# Reshaping an antibody interface against a UPF0102 protein

The surface covered by this antibody Fv centres on a helix that is rich in arginine at one end and more hydrophobic further along, flanked by loops and short stretches of strand. It belongs to the UPF0102 protein M2299_003213 from Pseudomonadota. Nothing here was measured: all structures and outcomes are computed predictions.

Target sequence: MVAEHLQRGSAVETAAEQHLQQAGLQPRARNVRYRGGELDLVMDDAGTVVFVEVRYRARQDFGGGAASVDPRKCRRLIHAAQLYLQEHPAVANAPCRFDVVEATGEPPQLHWLRDAFRLDDC

Starting antibody: VH: EVQLVQSGAEVKKPGASVKVSCKASGYTFTNYGISWVRQAPGQRLEWMGYIYPGDGKTKYNEKFTGRVTITRDTSASTAYMELSSLRSEDTAVYYCARGLGNPQLARLGAFAYWGQGTLVTVSS VL: DIQMTQSPSSLSASVGDRVTITCRASQDIDFELNWYQQKPGKAPKLLLYYSDYLQSGVPSRFSGSGSGTDYTLTISSLQPEDFATYFCQQYLKRPFTFGGGTKVEIK

In silico complex, binder last:
Amino acid sequence: MVAEHLQRGSAVETAAEQHLQQAGLQPRARNVRYRGGELDLVMDDAGTVVFVEVRYRARQDFGGGAASVDPRKCRRLIHAAQLYLQEHPAVANAPCRFDVVEATGEPPQLHWLRDAFRLDDC
Amino acid sequence: EVQLVQSGAEVKKPGASVKVSCKASGYTFTNYGISWVRQAPGQRLEWMGYIYPGDGKTKYNEKFTGRVTITRDTSASTAYMELSSLRSEDTAVYYCARGLGNPQLARLGAFAYWGQGTLVTVSS
Amino acid sequence: DIQMTQSPSSLSASVGDRVTITCRASQDIDFELNWYQQKPGKAPKLLLYYSDYLQSGVPSRFSGSGSGTDYTLTISSLQPEDFATYFCQQYLKRPFTFGGGTKVEIK
Repeated sequence: MVAEHLQRGSAVETAAEQHLQQAGLQPRARNVRYRGGELDLVMDDAGTVVFVEVRYRARQDFGGGAASVDPRKCRRLIHAAQLYLQEHPAVANAPCRFDVVEATGEPPQLHWLRDAFRLDDC
Repeated sequence: EVQLVQSGAEVKKPGASVKVSCKASGYTFTNYGISWVRQAPGQRLEWMGYIYPGDGKTKYNEKFTGRVTITRDTSASTAYMELSSLRSEDTAVYYCARGLGNPQLARLGAFAYWGQGTLVTVSS
Repeated sequence: DIQMTQSPSSLSASVGDRVTITCRASQDIDFELNWYQQKPGKAPKLLLYYSDYLQSGVPSRFSGSGSGTDYTLTISSLQPEDFATYFCQQYLKRPFTFGGGTKVEIK
């Protein structure tokens, strides 16, 4: 049970990365961890650094939709992104954005929300 | 090197207005928000508001509603703070400050870069 | 508005002492707290952000800790250049608010 849950989460992240690559984004990093936050996927979109949150929901019929705003999670994502850019000087001043990929059901169906977080949403 | 250089000290009478400038250099001006923060003698620092120079959007501390206006001139890489209806309590050093990090991270009350400060004295 | 309360308002210490300064917020600020140093006639200098991350160029003798409403700045071994006023600031919610400051004087 625990192994299956972890394997499903990893498989969903891989599917999300592939989906974004098919749209022309290039991978930079995956599962980047800091004290106070973590980043699921980091992608490059023509010079823009894209931080991607991957979410999975097993049940599509209890709702879906745009990324729900969890202010604490949003602030932790912004914090982790700041640290990532500080560690990568070549892109420290590059444009960036936050996207969400939601996966629902089995097999998972992906919904990509471009530019899903703004400063004021946190 | 990031630098914020402010206009010089001013002496004003009650009821007048003051406009303080903050010229930025060493970075892309339109990518980062600029805040204005003041410090009256012996008092704590007080955030007045910010502007995002790229789109000109502002947010203000409601304490100053109706009296503070923050603007910018992108061609001059300069932000401005204008405070109207001056009172003696407005005597303070006024600072401009830039946040830490990338523009999308500029939810930023982490003021990493500061101007040298501008003393505004309001006296009869 | 989120009120920030610092203590002590002043302290005296000797070179080499360990100094602690506390900051309390009127509500949970979820680590969104900065520490600044200010010397007379100078602009503030950012020391720490997100409660405990060192700003570039700040000596490692400065450290932060805390959570929720209660945060601490520690100077592990006070140096002559460290006498100044220190203050905290929250950035969880606008307006961003500052503590009243702690003046550190060297004996």

HC and LC mark the antibody's heavy and light chains, and residues without a chain label belong to the target. Numbering is sequential along each chain. Each design was compared with the baseline, the best design up to that point.

## 1. LC Y50N + LC Y53H

Two CDR-L2 tyrosines were replaced. LC Tyr50 had rested against Gly36 and His79, while LC Tyr53 touched Arg35, His79 and Leu83 and hydrogen-bonded to the Arg35 backbone.

The modelled interaction got weaker, and the starting antibody remained the baseline. The variant could not be placed reliably, perhaps because the smaller side chains no longer bridged the target's loop and helix.

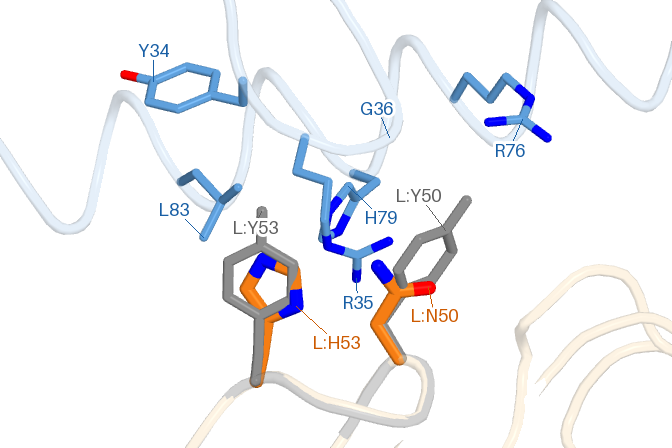
LC Y50N + LC Y53H laid onto the baseline pose near Arg35, Gly36 and His79, with old side chains gray, new ones orange and target residues blue. Each close-up shows one of several predicted models, with close polar atoms joined by dashes; only those that persist from model to model count as bonds in the text.

## 2. HC Y52M + HC N102W

HC Tyr52 had no stable contact. In CDR-H3, HC Asn102 touched Leu85 and hydrogen-bonded to the Ala94 backbone.

Predicted binding hardly changed, so neither substitution was kept. HC Trp102 lay against Ala81, Gln82 and Leu85, but the Ala94 bond disappeared, as did one from HC Gln104 to the Cys96 backbone. Added packing may have balanced these losses.

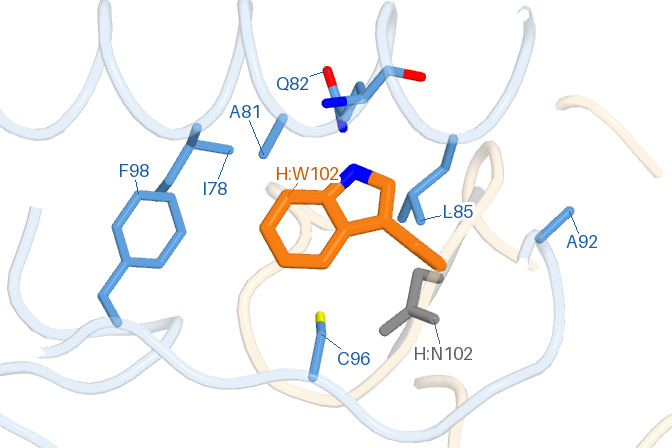
HC N102W beside Ala81, Gln82 and Leu85.

## 3. LC D28Y + LC R94N

LC Asp28 in CDR-L1 had formed a salt bridge with Arg72, whereas LC Arg94 in CDR-L3 had no lasting target partner.

This design was a far poorer predicted binder and was dropped. No dependable binding position emerged. Losing the salt bridge is a plausible cause, although the second substitution may have contributed.

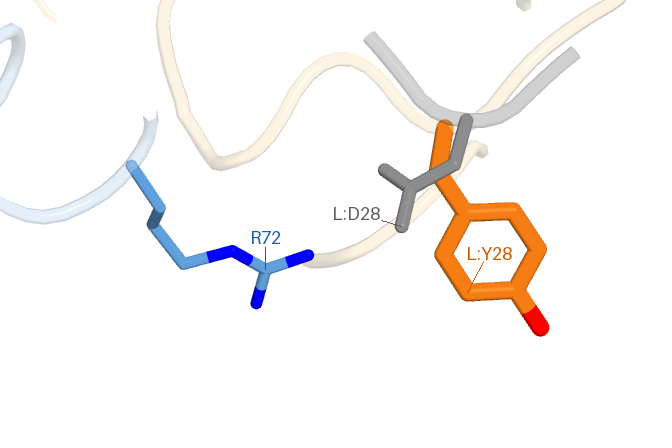
LC D28Y next to Arg72.

## 4. HC L105T

Threonine replaced HC Leu105, which had nestled against Ala81, Gln82 and Phe98 from CDR-H3.

The modelled interaction held about level, and the baseline stayed. HC Thr105 touched Ile78 and Gln82, and HC Gln104 lost its bond to Cys96. The site apparently tolerated a shorter side chain that found other contacts.

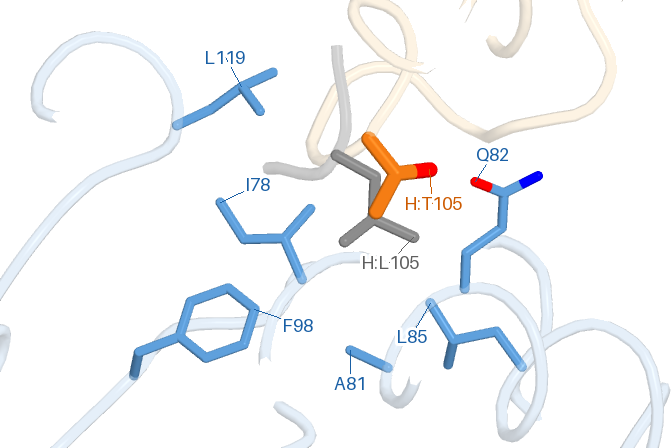
HC L105T among Ile78, Ala81, Gln82 and Phe98.

## 5. HC L105M + LC Y50S

The same leucine became methionine, while serine replaced the LC Tyr50 ring that had covered Gly36 and His79.

Predicted binding became much weaker, and the pair was discarded. There was no trustworthy pose to inspect. Since HC position 105 had tolerated threonine, suspicion falls on the lost tyrosine, though methionine was not tested alone.

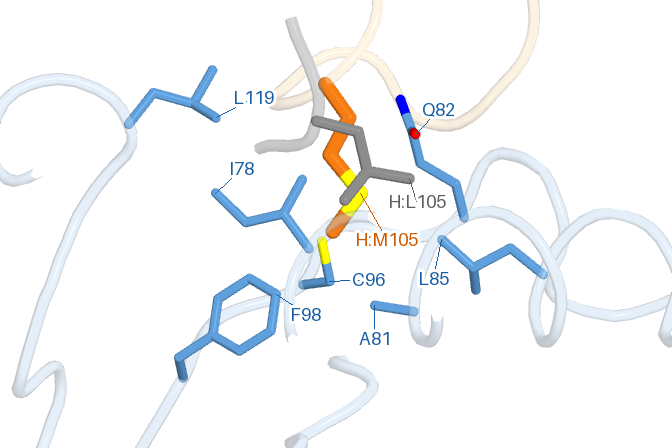
HC L105M near Ala81, Gln82 and Phe98.

## 6. HC N102P + HC A106I

Proline removed the HC Asn102 amide beside Leu85 and Ala94. Isoleucine enlarged HC Ala106, which had only grazed Leu119.

The result was a comparable predicted binder and was not retained. HC Pro102 met Leu85 and Cys96, HC Ile106 met Gln82, and HC Leu105 reached Phe51. The hydrogen bonds to Ala94 and Cys96 were lost, again suggesting an even trade for packing.

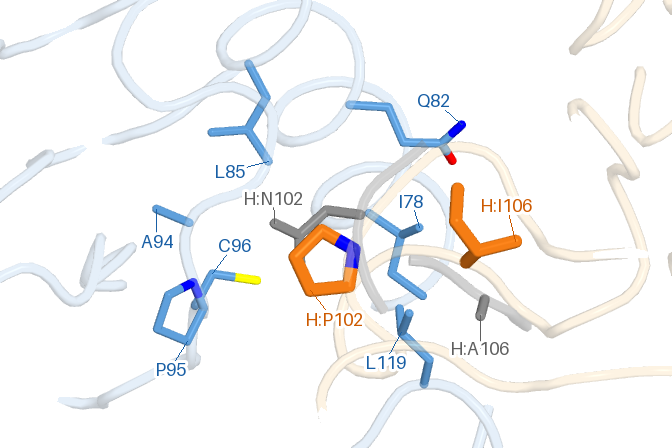
HC N102P + HC A106I with Gln82, Leu85, Cys96 and Leu119.

## 7. HC Y52L + LC D30S

HC Tyr52 in CDR-H2 had no regular contact, but LC Asp30 in CDR-L1 had formed salt bridges with Arg72, Arg75 and Arg76.

A weaker modelled interaction left the baseline in place. The variant's position was uncertain. Neutral serine probably could not stand in for an acid facing this arginine cluster, although its effect was not isolated.

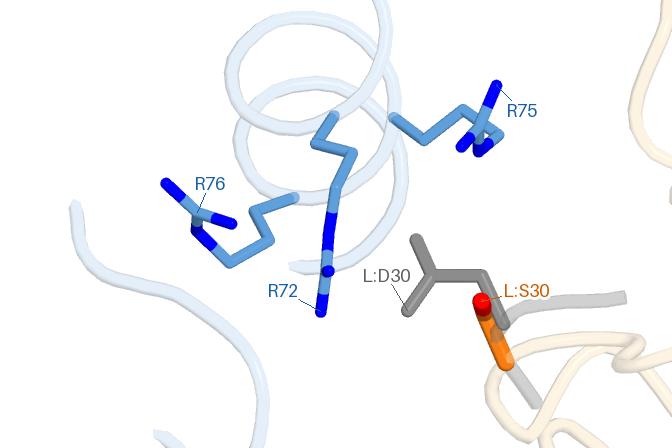
LC D30S facing Arg72, Arg75 and Arg76.

## 8. HC Q104L

Leucine replaced HC Gln104, the CDR-H3 residue hydrogen-bonded to the Cys96 backbone.

Computed binding was essentially unchanged, and the substitution was set aside. HC Leu104 lay against Cys96 and Leu119, and LC Ser51 gained a hydrogen bond to Arg35. The glutamine's bond therefore seemed replaceable.

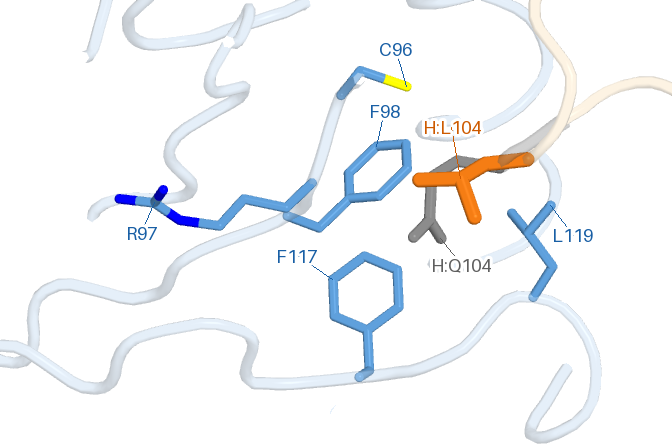
HC Q104L near Cys96, Phe98 and Leu119.

## 9. LC Y49T

This substitution shortened LC Tyr49, a framework residue that had hydrogen-bonded to Gln86.

The design was neither a better nor a poorer predicted binder, so tyrosine stayed. LC Thr49 made no persistent contact, and HC Arg107 no longer sat close to the like-charged Arg75. Either the Gln86 bond mattered little, or reduced repulsion offset its loss.

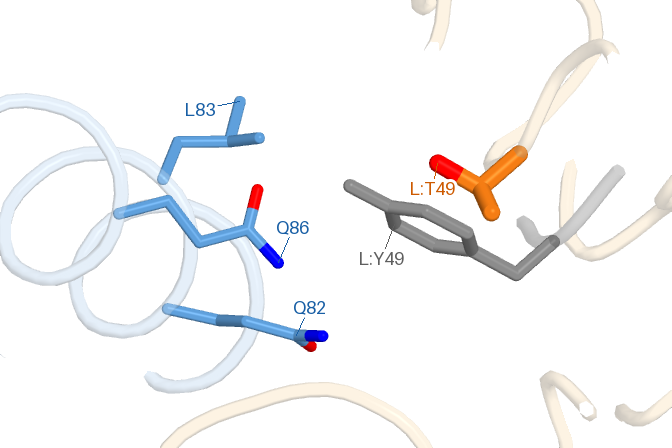
LC Y49T beside Gln82, Leu83 and Gln86.

## 10. HC A106F

A large aromatic side chain replaced HC Ala106, which had just brushed Leu119.

Little happened to the modelled interaction, and alanine was retained. HC Phe106 only skimmed Gln82 and Leu119, suggesting that the ring found no pocket to fill.

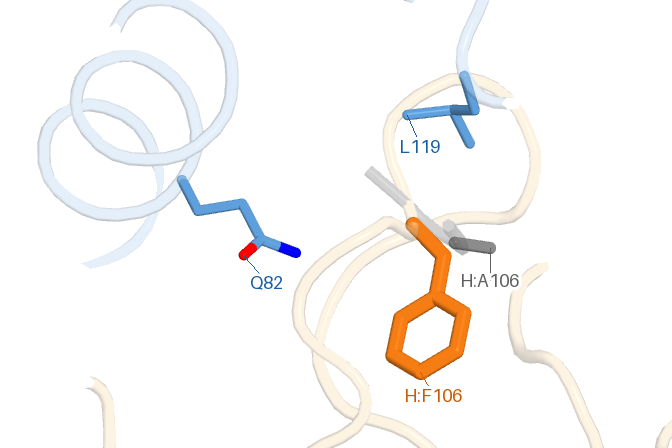
HC A106F with Gln82 and Leu119.

## 11. HC R107F

HC Arg107 in CDR-H3 had hydrogen-bonded to the Cys122 backbone and pressed against Arg75, bringing positive charges together.

With phenylalanine, the modelled interaction got stronger, and this design became the baseline. HC Phe107 itself held no consistent contact. However, LC Phe31 now touched Arg35, LC Glu32 touched His79, and LC Tyr91 hydrogen-bonded to His79. LC Asp30 lost its bridge to Arg75, and LC Tyr53 released Arg35. Removing the repulsion may have let the light chain settle more favorably.

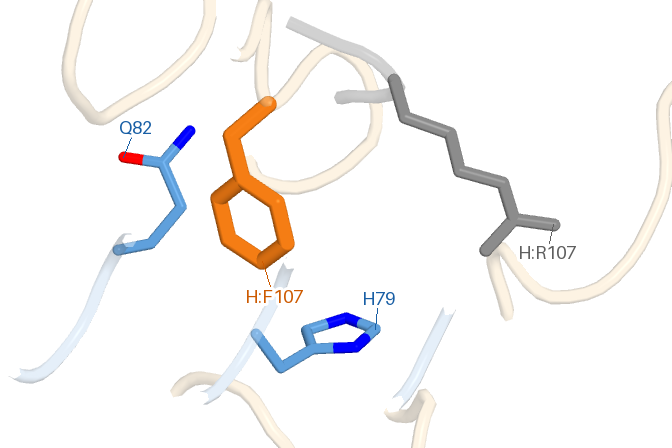
HC R107F near His79 and Gln82, with the old binder laid onto the new pose.

## 12. HC Y32R + HC Q104Y

In the new baseline, HC Tyr32 of CDR-H1 hydrogen-bonded to Asn93, and HC Gln104 leaned on Pro95.

Predicted binding stayed about the same, and the pair was not adopted. HC Tyr104 covered Ala94 and Pro95, and HC Pro103 met Asn93, but HC Arg32 scarcely reached Asn93. The extra packing and the lost bond may have cancelled out.

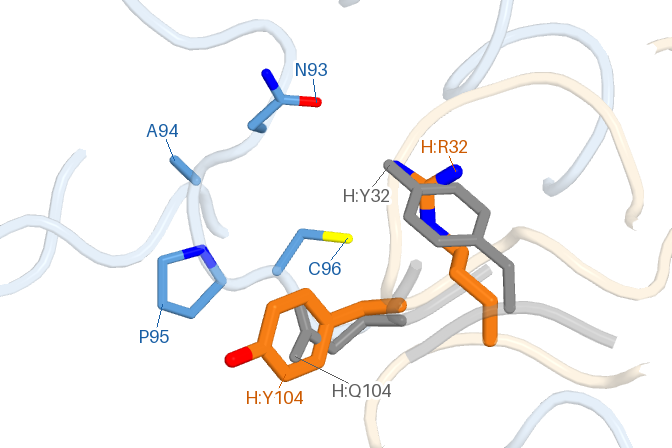
HC Y32R + HC Q104Y along Asn93, Ala94 and Pro95.

## 13. HC Y32R + LC F31R

Arginine replaced both HC Tyr32, the partner of Asn93, and LC Phe31, which had lain against Arg35.

This was a better predicted binder, and both substitutions were carried forward. HC Arg32 hydrogen-bonded to Asn93, while LC Arg31 touched Arg35 and Gly36. LC Tyr50 exchanged a backbone bond with Arg35 for packing and a hydrogen bond at Gly36, and the LC Asp52 backbone bonded to Arg35.

A closer fit around this loop may have outweighed the like charges of LC Arg31 and the target's Arg35. Neither substitution was tested alone, so the credit belongs to the pair.

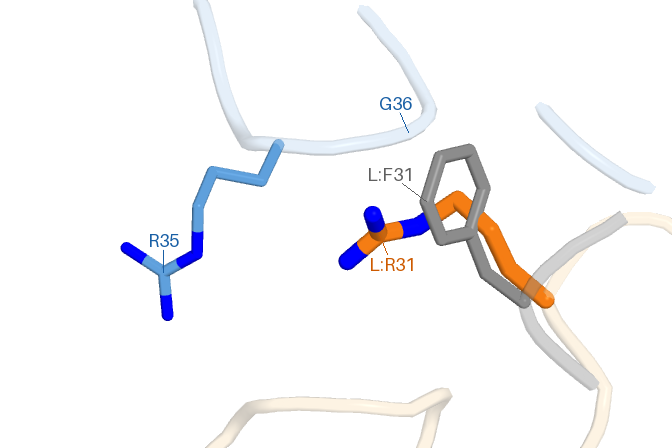
LC F31R beside Arg35 and Gly36.

## 14. HC L108V + LC Y50T

Both substitutions shrank residues next to His79. HC Leu108 had also touched Ile78 and Gln82, and LC Tyr50 had both covered and hydrogen-bonded to Gly36.

The modelled interaction weakened sharply, and the baseline stood. No reliable arrangement was found, plausibly because too much packing around His79 was gone. Every design that replaced LC Tyr50 fared worse, though each carried a second substitution.

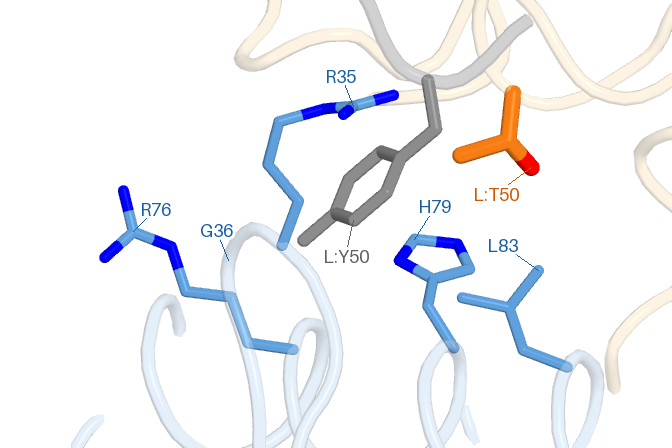
LC Y50T near Arg35, Gly36 and His79.

## 15. HC Q104Y + HC A110D

Within CDR-H3, HC Gln104 had been touching Pro95 and Cys96, while HC Ala110 had no sustained contact.

Predicted binding grew stronger, and both substitutions were kept. HC Tyr104 spread across Ala94, Pro95 and Cys96, whereas HC Asp110 made only glancing contact with Gln82. Broader packing may have helped, but HC Q104Y was also part of design 12, which brought no gain. The aspartate or the changed baseline could account for the difference; the contacts do not settle it.

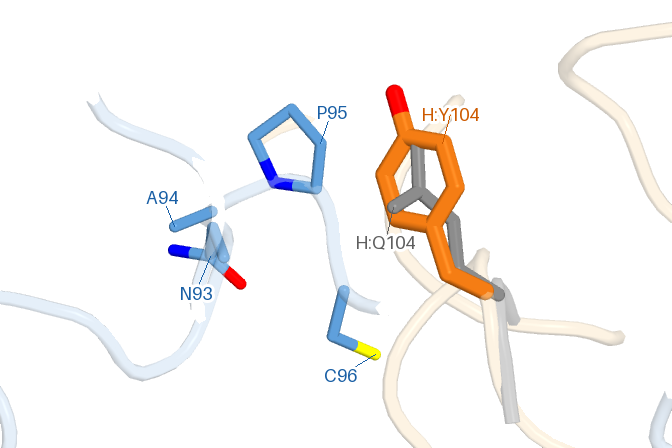
HC Q104Y against Ala94, Pro95 and Cys96.

## What this target wants from a binder

Design 15 was the best overall and a far better predicted binder than the start, with a confidently modelled interface. It carried HC Y32R + HC Q104Y + HC R107F + HC A110D + LC F31R.

Final antibody: VH: EVQLVQSGAEVKKPGASVKVSCKASGYTFTNRGISWVRQAPGQRLEWMGYIYPGDGKTKYNEKFTGRVTITRDTSASTAYMELSSLRSEDTAVYYCARGLGNPYLAFLGDFAYWGQGTLVTVSS VL: DIQMTQSPSSLSASVGDRVTITCRASQDIDRELNWYQQKPGKAPKLLLYYSDYLQSGVPSRFSGSGSGTDYTLTISSLQPEDFATYFCQQYLKRPFTFGGGTKVEIK

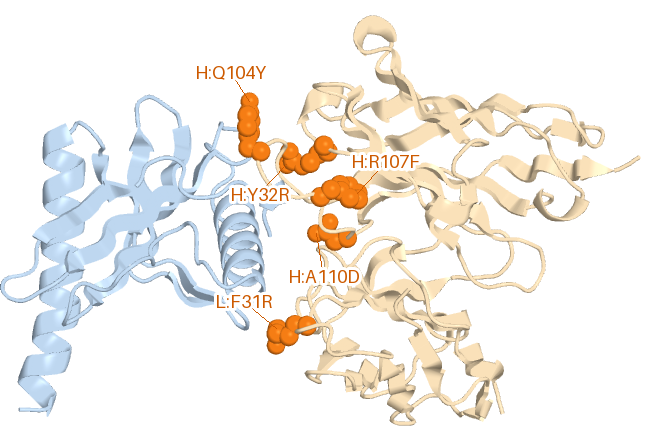
The final complex, with the target pale blue, the binder pale orange and side chains that differ from the start as orange spheres.

The predictions favor acidic side chains at LC positions 28, 30 and 32, facing Arg72, Arg75 and Arg76. They also favor tyrosines at LC positions 50 and 53, spanning Arg35, Gly36, His79 and Leu83. In the final model, LC Asp52 paired with Arg35, while LC Tyr91 and HC Leu108 flanked His79.

CDR-H3 covered the more hydrophobic patch around Ala81, Leu85, Pro95 and Phe98. HC positions 102, 104, 105 and 106 accepted varied side chains, but added bulk alone did not strengthen predicted binding. HC Tyr104 with HC Asp110, and HC Arg32 with LC Arg31, were favored as pairs.

The predictions argue against shrinking the residues around His79, removing the CDR-L1 acids, or keeping arginine at HC position 107 beside Arg75, where neutral phenylalanine did better. A like charge was tolerated beside Arg35, so each charge is best judged together with its surrounding contacts.